# Fitting an antibody to the helices of a DUF6221 protein

The site on this DUF6221 family protein from Terrabacter posed a mixed chemical problem. Its helices displayed leucine, valine and alanine beside charged side chains, so an antibody Fv had to cover greasy surface without burying charges unpaired.

Target sequence: MRGLSEFVLARATDDEELARQYGDPGSLTSGLDWAMDVNRRVLEVDPSRLVAECEAKRRIVAEFVDAVSNYEVNVGPEGEVTRLAFVLRALALPYADHPDYQSEWRI

Starting Fv: VH: QVQLQQSGPDVVRPGVSVKISCKGSGYTFTDYEMHWVKQSHAKSLEWIGVIDLGEDTIKYNQKFKGKAAITVDKSSSTAYLELARLTSEDSAIYYCASALFLGGMDYWGQGTSVTVSS VL: DIVLTQSPATLSVTPGDSVSLSCRASQTIFKVLHWYQQKSHESPRLLIKYASRLESGIPSRFSGSGSGTDFTLSINSVETEDFGMYFCQQSLFFPDTFGAGTKLELK

This is the structural model for those sequences.
């Protein structure tokens, strides 16, 4: 449980650092912009949207932390922890090729 | 009721290894994480690592990789910390501590003093 | 690694004084910050978990506040048994880290 929340936060930090490295070049859109390189396929994304997605992931992790803290002191239900852990497992899925990903998390 | 009982103090020569035990009682041993913490003479607390007894996973502070090895015997509710190739910098008090979820360390052992002297 | 910076390093007080101890994290750790007391020749003792949740058996003169990066431990009307070291600790990110401590001592 603890490794899952740390993993999601670490991946959000990595993505945000990458976004800052390349600046804020573009327009904010509801979808992903595609770009094609002759030698490889690439996805062009607005860095500001990537930062916003990282913030959203952090807010979801914060809800999980609240649920865990409430359950640990007997003021919240175990079911809330279990459901939010499942949400975190879903957030972790795009990072399944990362060496720190654990197969037990796969939904 | 809950007790973490550590093995007694060790005085050892440089280059030797030491193994510290931590026996838990009064709680369901496999429901908790077991942490190890170093406290040097300078009073600072350093986290060595953790074993999650439910998932059988171990995480180390990178600083202690190659120095520390965490093992467990679930049948005796005992965790172990082995410290290799000791130097004077390894002289410290070593604590085991139990934690649950993201919470703080609820229960602490009494500490094991390791003194490395020539 | 998350750096926890405690200030001041030493507080010299008279019993009956009210004091506040600061802990600042190098990045957000939400509320996943815990406070410990350590008296001479004793193991650390958990006082507060999740920034503000007082452990069972800890006197109500202890309280905690904060979230994100700035955290405070408050002692209302210090008693003689309160002298010792106080550490903050975060458990959101691996490796877990501790502050360097604040020494509370008799003036």
């Amino acid at each position: 449980m603890r490794g899952l929340s740390e993993f999601v936060l670490a991946r959000a930090t990595d993505d945000e650092e990458l976004a800052r490295q390349y600046g804020d070049p573009g327009s904010l859109t509801s979808g992903l912009d595609w770009a094609m390189d002759v030698n490889r396929r690439v996805l062009e994304v607005d860095p500001s949207r990537l930062v916003a997605e990282c913030e959203a992931k952090r807010r979801i992790v914060a809800e999980f932390v609240d649920a865990v803290s409430n359950y640990e002191v007997n003021v919240g239900p175990e079911g809330e922890v279990t459901r939010l852990a499942f949400v975190l497992r879903a957030l972790a899925l795009p990072y399944a090729d990362h060496p720190d990903y654990q197969s037990e998390w796969r939904i | 009721q809950v007790q973490l009982q550590q093995s007694g103090p060790d005085v050892v020569r440089p280059g030797v290894s030491v193994k510290i035990s931590c026996k838990g009682s009064g709680y369901t041993f496999t429901d908790y994480e077991m942490h190890w913490v170093k406290q040097s003479h300078a009073k600072s607390l350093e986290w060595i690592g953790v074993i999650d007894l439910g998932e059988d996973t171990i995480k180390y502070n990178q600083k202690f990789k190659g120095k520390a090895a965490i093992t467990v015997d679930k049948s005796s509710s005992t965790a172990y910390l082995e410290l290799a190739r000791l130097t004077s910098e390894d002289s410290a008090i070593y604590y085991c501590a139990s934690a649950l979820f993201l919470g703080g360390m609820d229960y602490w052992g009494q500490g094991t003093s390791v003194t490395v002297s020539s | 690694d998350i750096v926890l910076t405690q200030s001041p390093a030493t507080l010299s007080v008279t019993p009956g004084d009210s004091v506040s101890l600061s802990c600042r994290a190098s990045q957000t750790i939400f509320k996943v910050l815990h406070w410990y007391q350590q008296k001479s020749h004793e193991s650390p003792r958990l006082l507060i978990k999740y920034a503000s949740r007082l452990e069972s058996g800890i006197p109500s003169r202890f309280s905690g506040s904060g979230s994100g990066t700035d955290f405070t431990l408050s002692i209302n009307s210090v008693e003689t048994e309160d002298f010792g070291m106080y550490f903050c600790q975060q458990s959101l990110f691996f490796p877990d880290t501790f502050g360097a401590g604040t020494k509370l001592e008799l003036k």

Every structure and binding verdict here came from computation, not measurement. Antibody residues are marked HC (heavy chain) or LC (light chain), and unmarked residues belong to the target. Numbering is sequential along each chain.

## The HC and LC CDR3 loops

The first design combined HC F101G with LC R53T, F93Y and D96E. In the starting Fv, HC Phe101 lay against Met1, Val68, Tyr71 and Glu72. LC Arg53 touched Asn70 and Val73, LC Phe93 met Leu9, and LC Asp96 formed a salt bridge with Arg2.

The variant was predicted to bind far worse than the template, meaning the best design so far, and had no reliable pose. Deleting an aromatic ring may have left a gap, though any of the edits could have contributed.

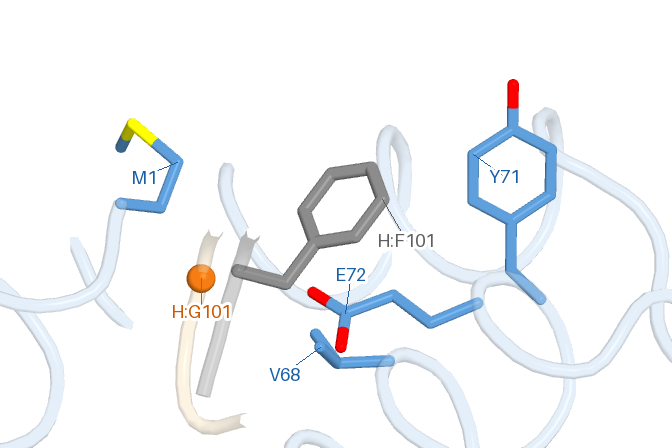
HC F101G, with the old side chain gray, the new residue orange, and target Met1, Val68, Tyr71 and Glu72 blue. Each close-up shows one of several predicted models, with close polar atoms joined by dashes; the text goes by what most predictions agree on, which may be fewer bonds.

Next came HC A99Y and F101L with LC S91T and D96E. Beyond the ring and aspartate just described, these replaced HC Ala99, which had no steady contact, and LC Ser91, which made a backbone hydrogen bond to Arg2.

Together, the edits appeared to strongly disfavor modelled binding. All the new residues made polar contacts with Arg2, but HC Leu101 packed only against Val68 and Tyr71. Extra bonds to Arg2 perhaps could not repay the lost packing.

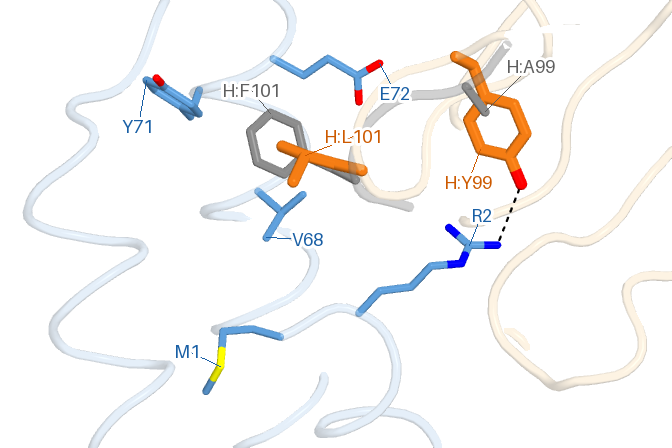
HC F101L and A99Y beside target Met1, Arg2, Val68, Tyr71 and Glu72.

HC F101N and L102F were then joined with LC F93V and D96Y. The newly edited position, HC Leu102, had rested on Arg2 and Val65.

In predicted binding, this design was far inferior to the template, and its placement was uncertain. Removing the acid beside Arg2 and making HC 101 polar were both plausible costs.

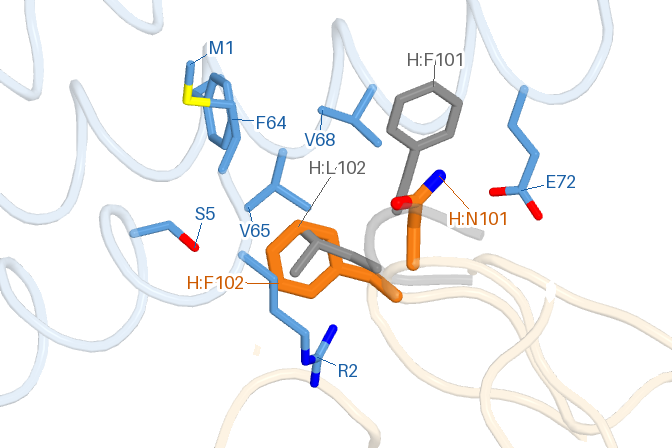
HC L102F and F101N among target residues including Arg2, Phe64, Val65 and Val68.

## The acidic helix face and its surroundings

Another design carried HC L102E, G103N and D106H with LC K31S. HC Leu102 covered Val65, HC Gly103 grazed Glu72, and HC Asp106 sat near that same acid. LC Lys31 paired with Asp66 and hydrogen-bonded to Ser69.

Introducing these edits sharply decreased the expected affinity and left no dependable pose. A carboxylate facing valine and an unpartnered Asp66 were reasonable suspects.

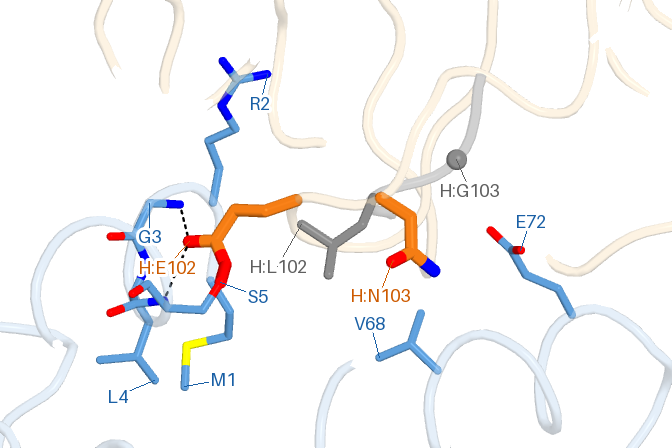
HC L102E and G103N near target residues including Arg2, Ser5, Val68 and Glu72.

HC E33A arrived with LC F30S, Y50E and S91I. HC Glu33 and LC Ser91 had held Arg2, and LC Tyr50 had met Ser69 and Glu72. LC Phe30 had spanned Leu9, Arg58, Val61, Ala62 and Val65.

What followed was a severe impairment of computed binding. The complex was unresolved, but the edits may have uncovered a hydrophobic patch and set an acid against Glu72.

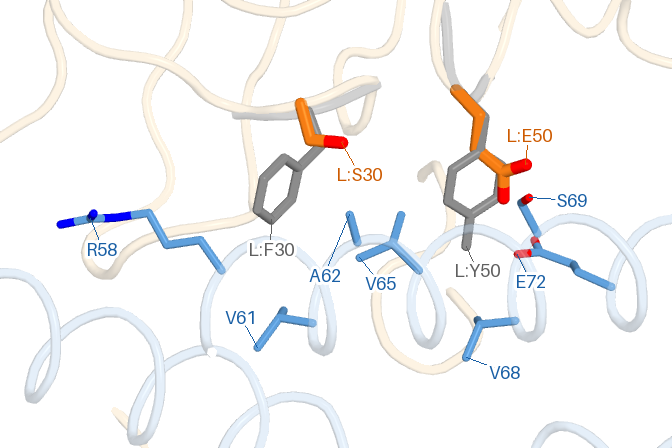
LC F30S and Y50E laid onto the template's pose, near target residues including Val61, Val65, Ser69 and Glu72.

HC E55R and D106Y accompanied LC F30Y and D96E. HC Glu55 had only brushed Met1, while the others had faced Glu72, the Leu9 patch and Arg2, respectively.

With these edits applied, binding was expected to weaken greatly. No trustworthy pose emerged, so contacts could not explain the loss.

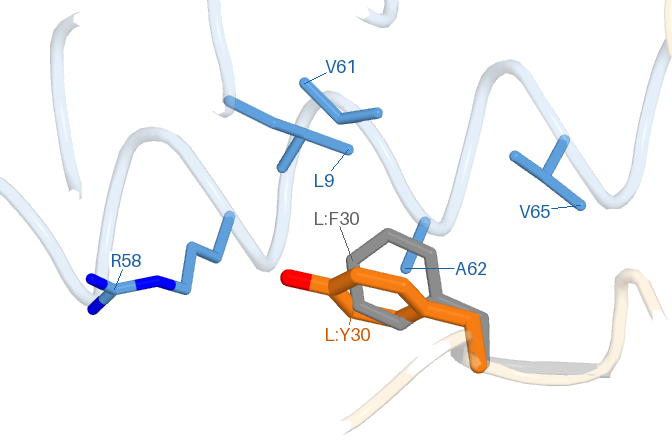
LC F30Y laid onto the template's pose, with target Leu9, Arg58, Val61, Ala62 and Val65.

HC D106S with LC K31I, S91K and D96E again changed residues that faced Glu72, Asp66 and Arg2.

This variant bound far worse in the prediction, with no settled orientation. A lysine at LC 91 might have repelled Arg2. LC D96E had now recurred in several poor designs, but was never tested alone.

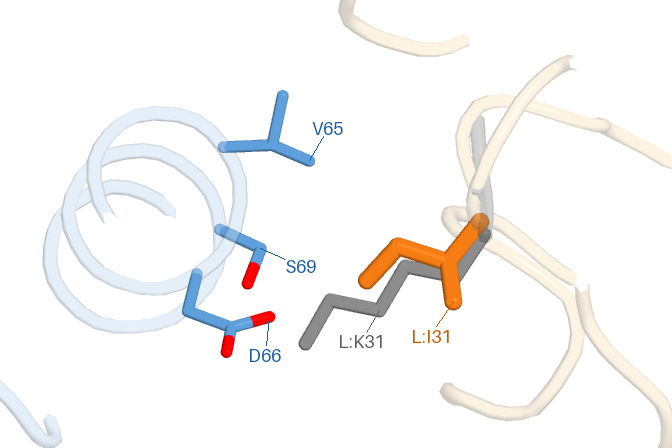
LC K31I laid onto the template's pose, with target Val65, Asp66 and Ser69.

## Around Glu72 and the target's N-terminus

LC K49Y replaced a framework lysine that lay against Glu72 and formed a salt bridge with it.

Taken on its own, the edit appeared to heavily disfavor predicted binding, and the Fv could not be placed reliably. Either the lost charge or the bulkier ring could have been responsible. The starting Fv remained the template.

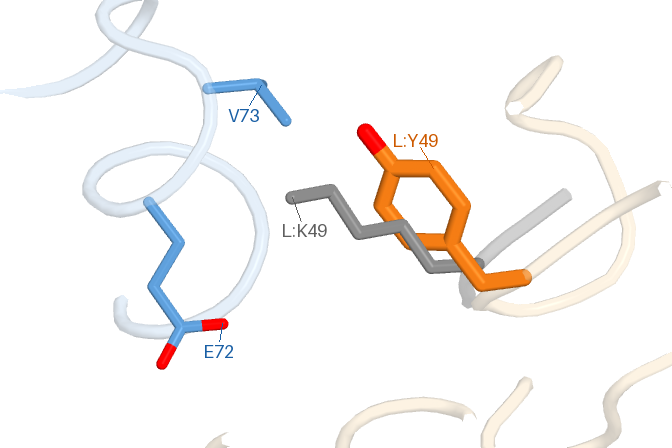
LC K49Y beside target Glu72 and Val73.

HC F101I exchanged the ring touching Met1, Val68, Tyr71 and Glu72 for a branched aliphatic side chain.

In modelled binding, this made the Fv superior to the template, and the edit was carried forward. HC Ile101 packed against Met1, Arg2 and Val68, and both it and HC Leu102 gained backbone hydrogen bonds to Glu72. That acid no longer sat close to HC Asp106, so the smaller side chain may have let it find a more favorable position. Glu72 also lost its packing with LC Tyr50 and its salt bridge to LC Lys49, suggesting that the bridge alone did not explain the LC K49Y result.

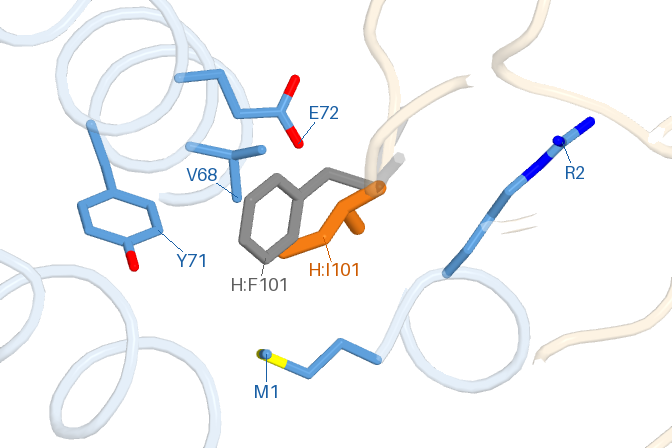
HC F101I with target Met1, Arg2, Val68, Tyr71 and Glu72.

The new template received HC L100T, I101F and L102F with LC V32T. HC Leu100 had leaned on Glu72, HC Ile101 and Leu102 shared Arg2 and Val68, and LC Val32 touched Val65.

Introducing them left predicted affinity about unchanged, and they were not kept. HC Phe102 reached Ser5 and Phe64, but both threonines made only glancing contact, and Glu72 again neighbored HC Asp106. Gains and losses probably cancelled.

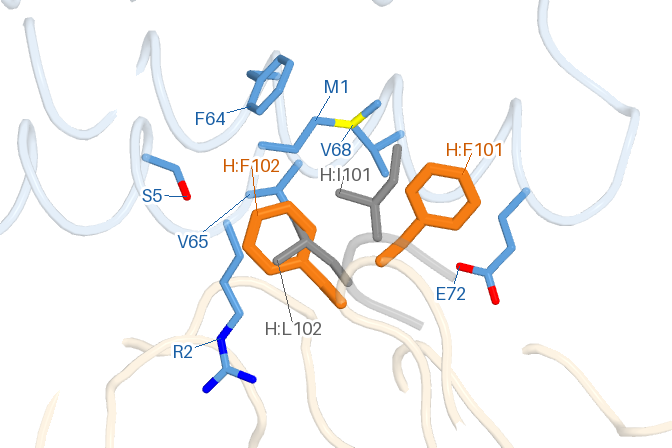
HC L102F and I101F among target residues including Ser5, Phe64, Val68 and Glu72.

LC F94Y added a hydroxyl to a residue that packed against Arg2 and Glu6 and made a backbone hydrogen bond to Glu6.

What followed was essentially no net effect on computed binding, so the template stayed. LC Tyr94 lacked the hydrogen bond but kept the packing, which suggested that either ring served.

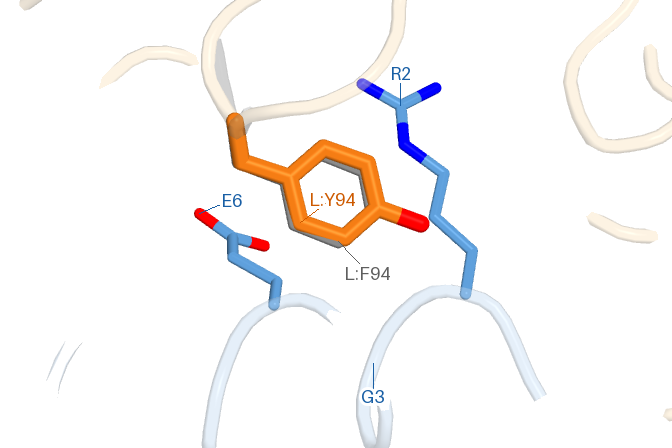
LC F94Y beside target Arg2, Gly3 and Glu6.

## The Leu9 patch and the interface rim

HC G54P was combined with LC F30L, L92M and F94Y. HC Gly54 had no lasting contact. LC Phe30 covered Leu9, Val61, Ala62 and Val65, LC Leu92 touched Leu9, and LC Phe94 met Arg2 and Glu6.

With these edits applied, binding was expected to strengthen, and all four entered the template. LC Leu30 released Val65, which LC Lys31 and Tyr50 picked up, while LC Met92 reached Ser5 as well as Leu9. LC Tyr94 kept the old contacts, and HC Pro54 made no steady ones. A smaller residue at LC 30 may have let its neighbors settle closer, but no single edit could be credited.

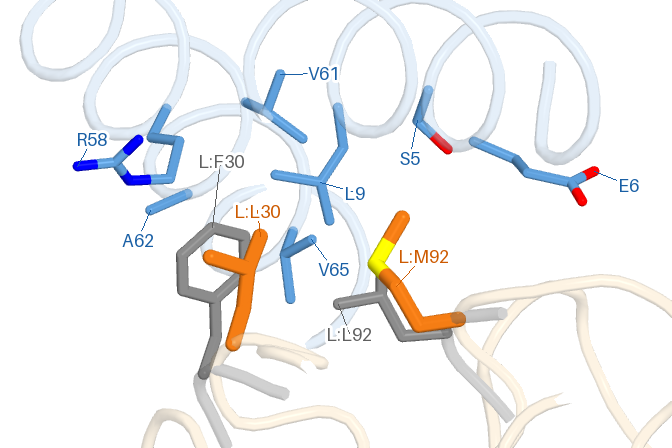
LC F30L and L92M with target residues including Ser5, Leu9, Val61, Ala62 and Val65.

LC R53K shortened a cation that hydrogen-bonded to Ser69 and lay against both it and Val73.

The variant was predicted to bind about equally and was not adopted. LC Lys53 kept the packing and bonded to Asn70 instead, presumably an even trade.

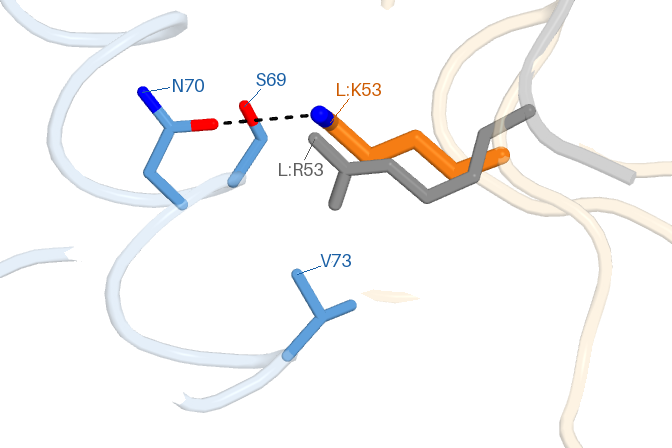
LC R53K beside target Ser69, Asn70 and Val73.

HC L100A trimmed a leucine that rested on Glu72.

On its own, the edit appeared neutral for modelled binding, and the leucine stayed. HC Ala100 still touched Glu72, although HC Asp106 again neared that acid and LC Arg53 lost Val73. The longer side chain seemed to add little.

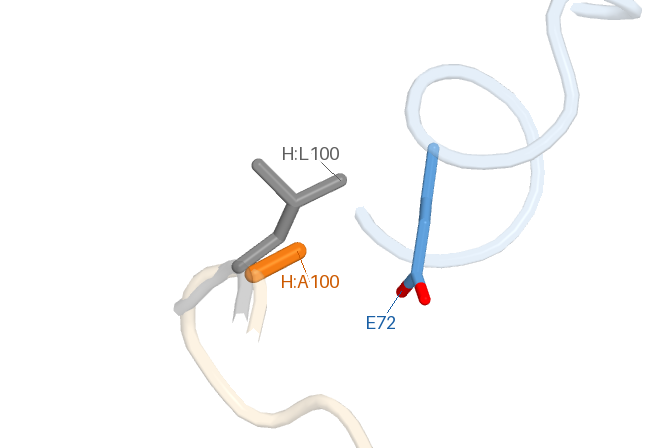
HC L100A beside target Glu72.

LC L30Y put an aromatic ring where leucine touched Leu9, Val61 and Ala62.

In predicted binding, this made the Fv inferior to the template. LC Tyr30 lost Val61, LC Tyr50 lost Val65 and LC Met92 lost Ser5, despite some new contacts nearby. The larger, hydroxyl-bearing side chain probably fitted this nonpolar patch less well.

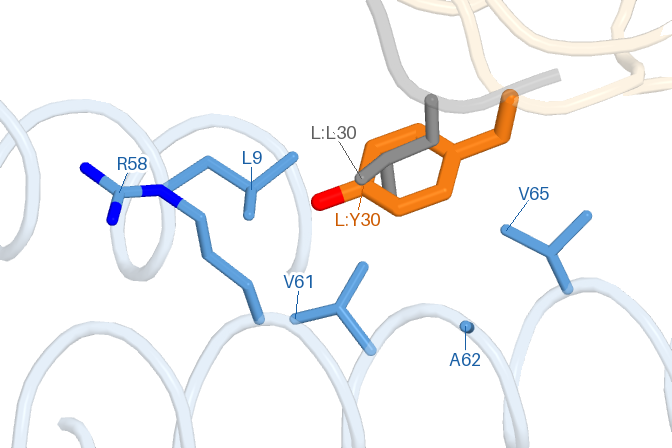
LC L30Y with target Leu9, Arg58, Val61, Ala62 and Val65.

## The whole interface

The best design carried HC G54P and F101I with LC F30L, L92M and F94Y. It was predicted to bind better than the starting Fv, with moderate confidence in its modelled interface.

Final Fv: VH: QVQLQQSGPDVVRPGVSVKISCKGSGYTFTDYEMHWVKQSHAKSLEWIGVIDLPEDTIKYNQKFKGKAAITVDKSSSTAYLELARLTSEDSAIYYCASALILGGMDYWGQGTSVTVSS VL: DIVLTQSPATLSVTPGDSVSLSCRASQTILKVLHWYQQKSHESPRLLIKYASRLESGIPSRFSGSGSGTDFTLSINSVETEDFGMYFCQQSMFYPDTFGAGTKLELK

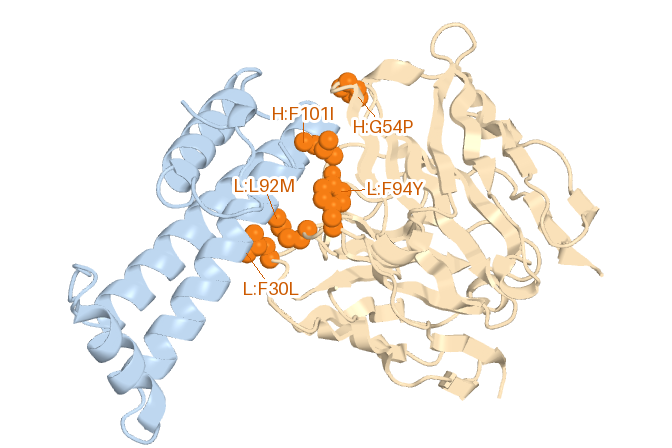
The final complex, with the target pale blue, the Fv pale orange and side chains changed from the start as orange spheres.

The predictions favored medium-sized aliphatic side chains on the target's hydrophobic patches. Isoleucine at HC 101, against Met1 and Val68, beat phenylalanine, and leucine at LC 30, against Leu9, Val61 and Ala62, beat tyrosine. HC Leu102 and LC Val32, Tyr50, Met92 and Phe93 completed the cover, with either aromatic residue tried at LC 94. HC 100 tolerated alanine, and LC 53 tolerated lysine.

Around that core, the favored design matched charges: LC Asp96 with Arg2, LC Lys31 with Asp66, and LC Lys49 with Glu72. Every design that edited one of these fared far worse, though only LC Lys49 was changed alone. The predictions argued against tyrosine there and, more tentatively, against tiny or polar replacements for the hydrophobic residues at HC 101, HC 102 and LC 30.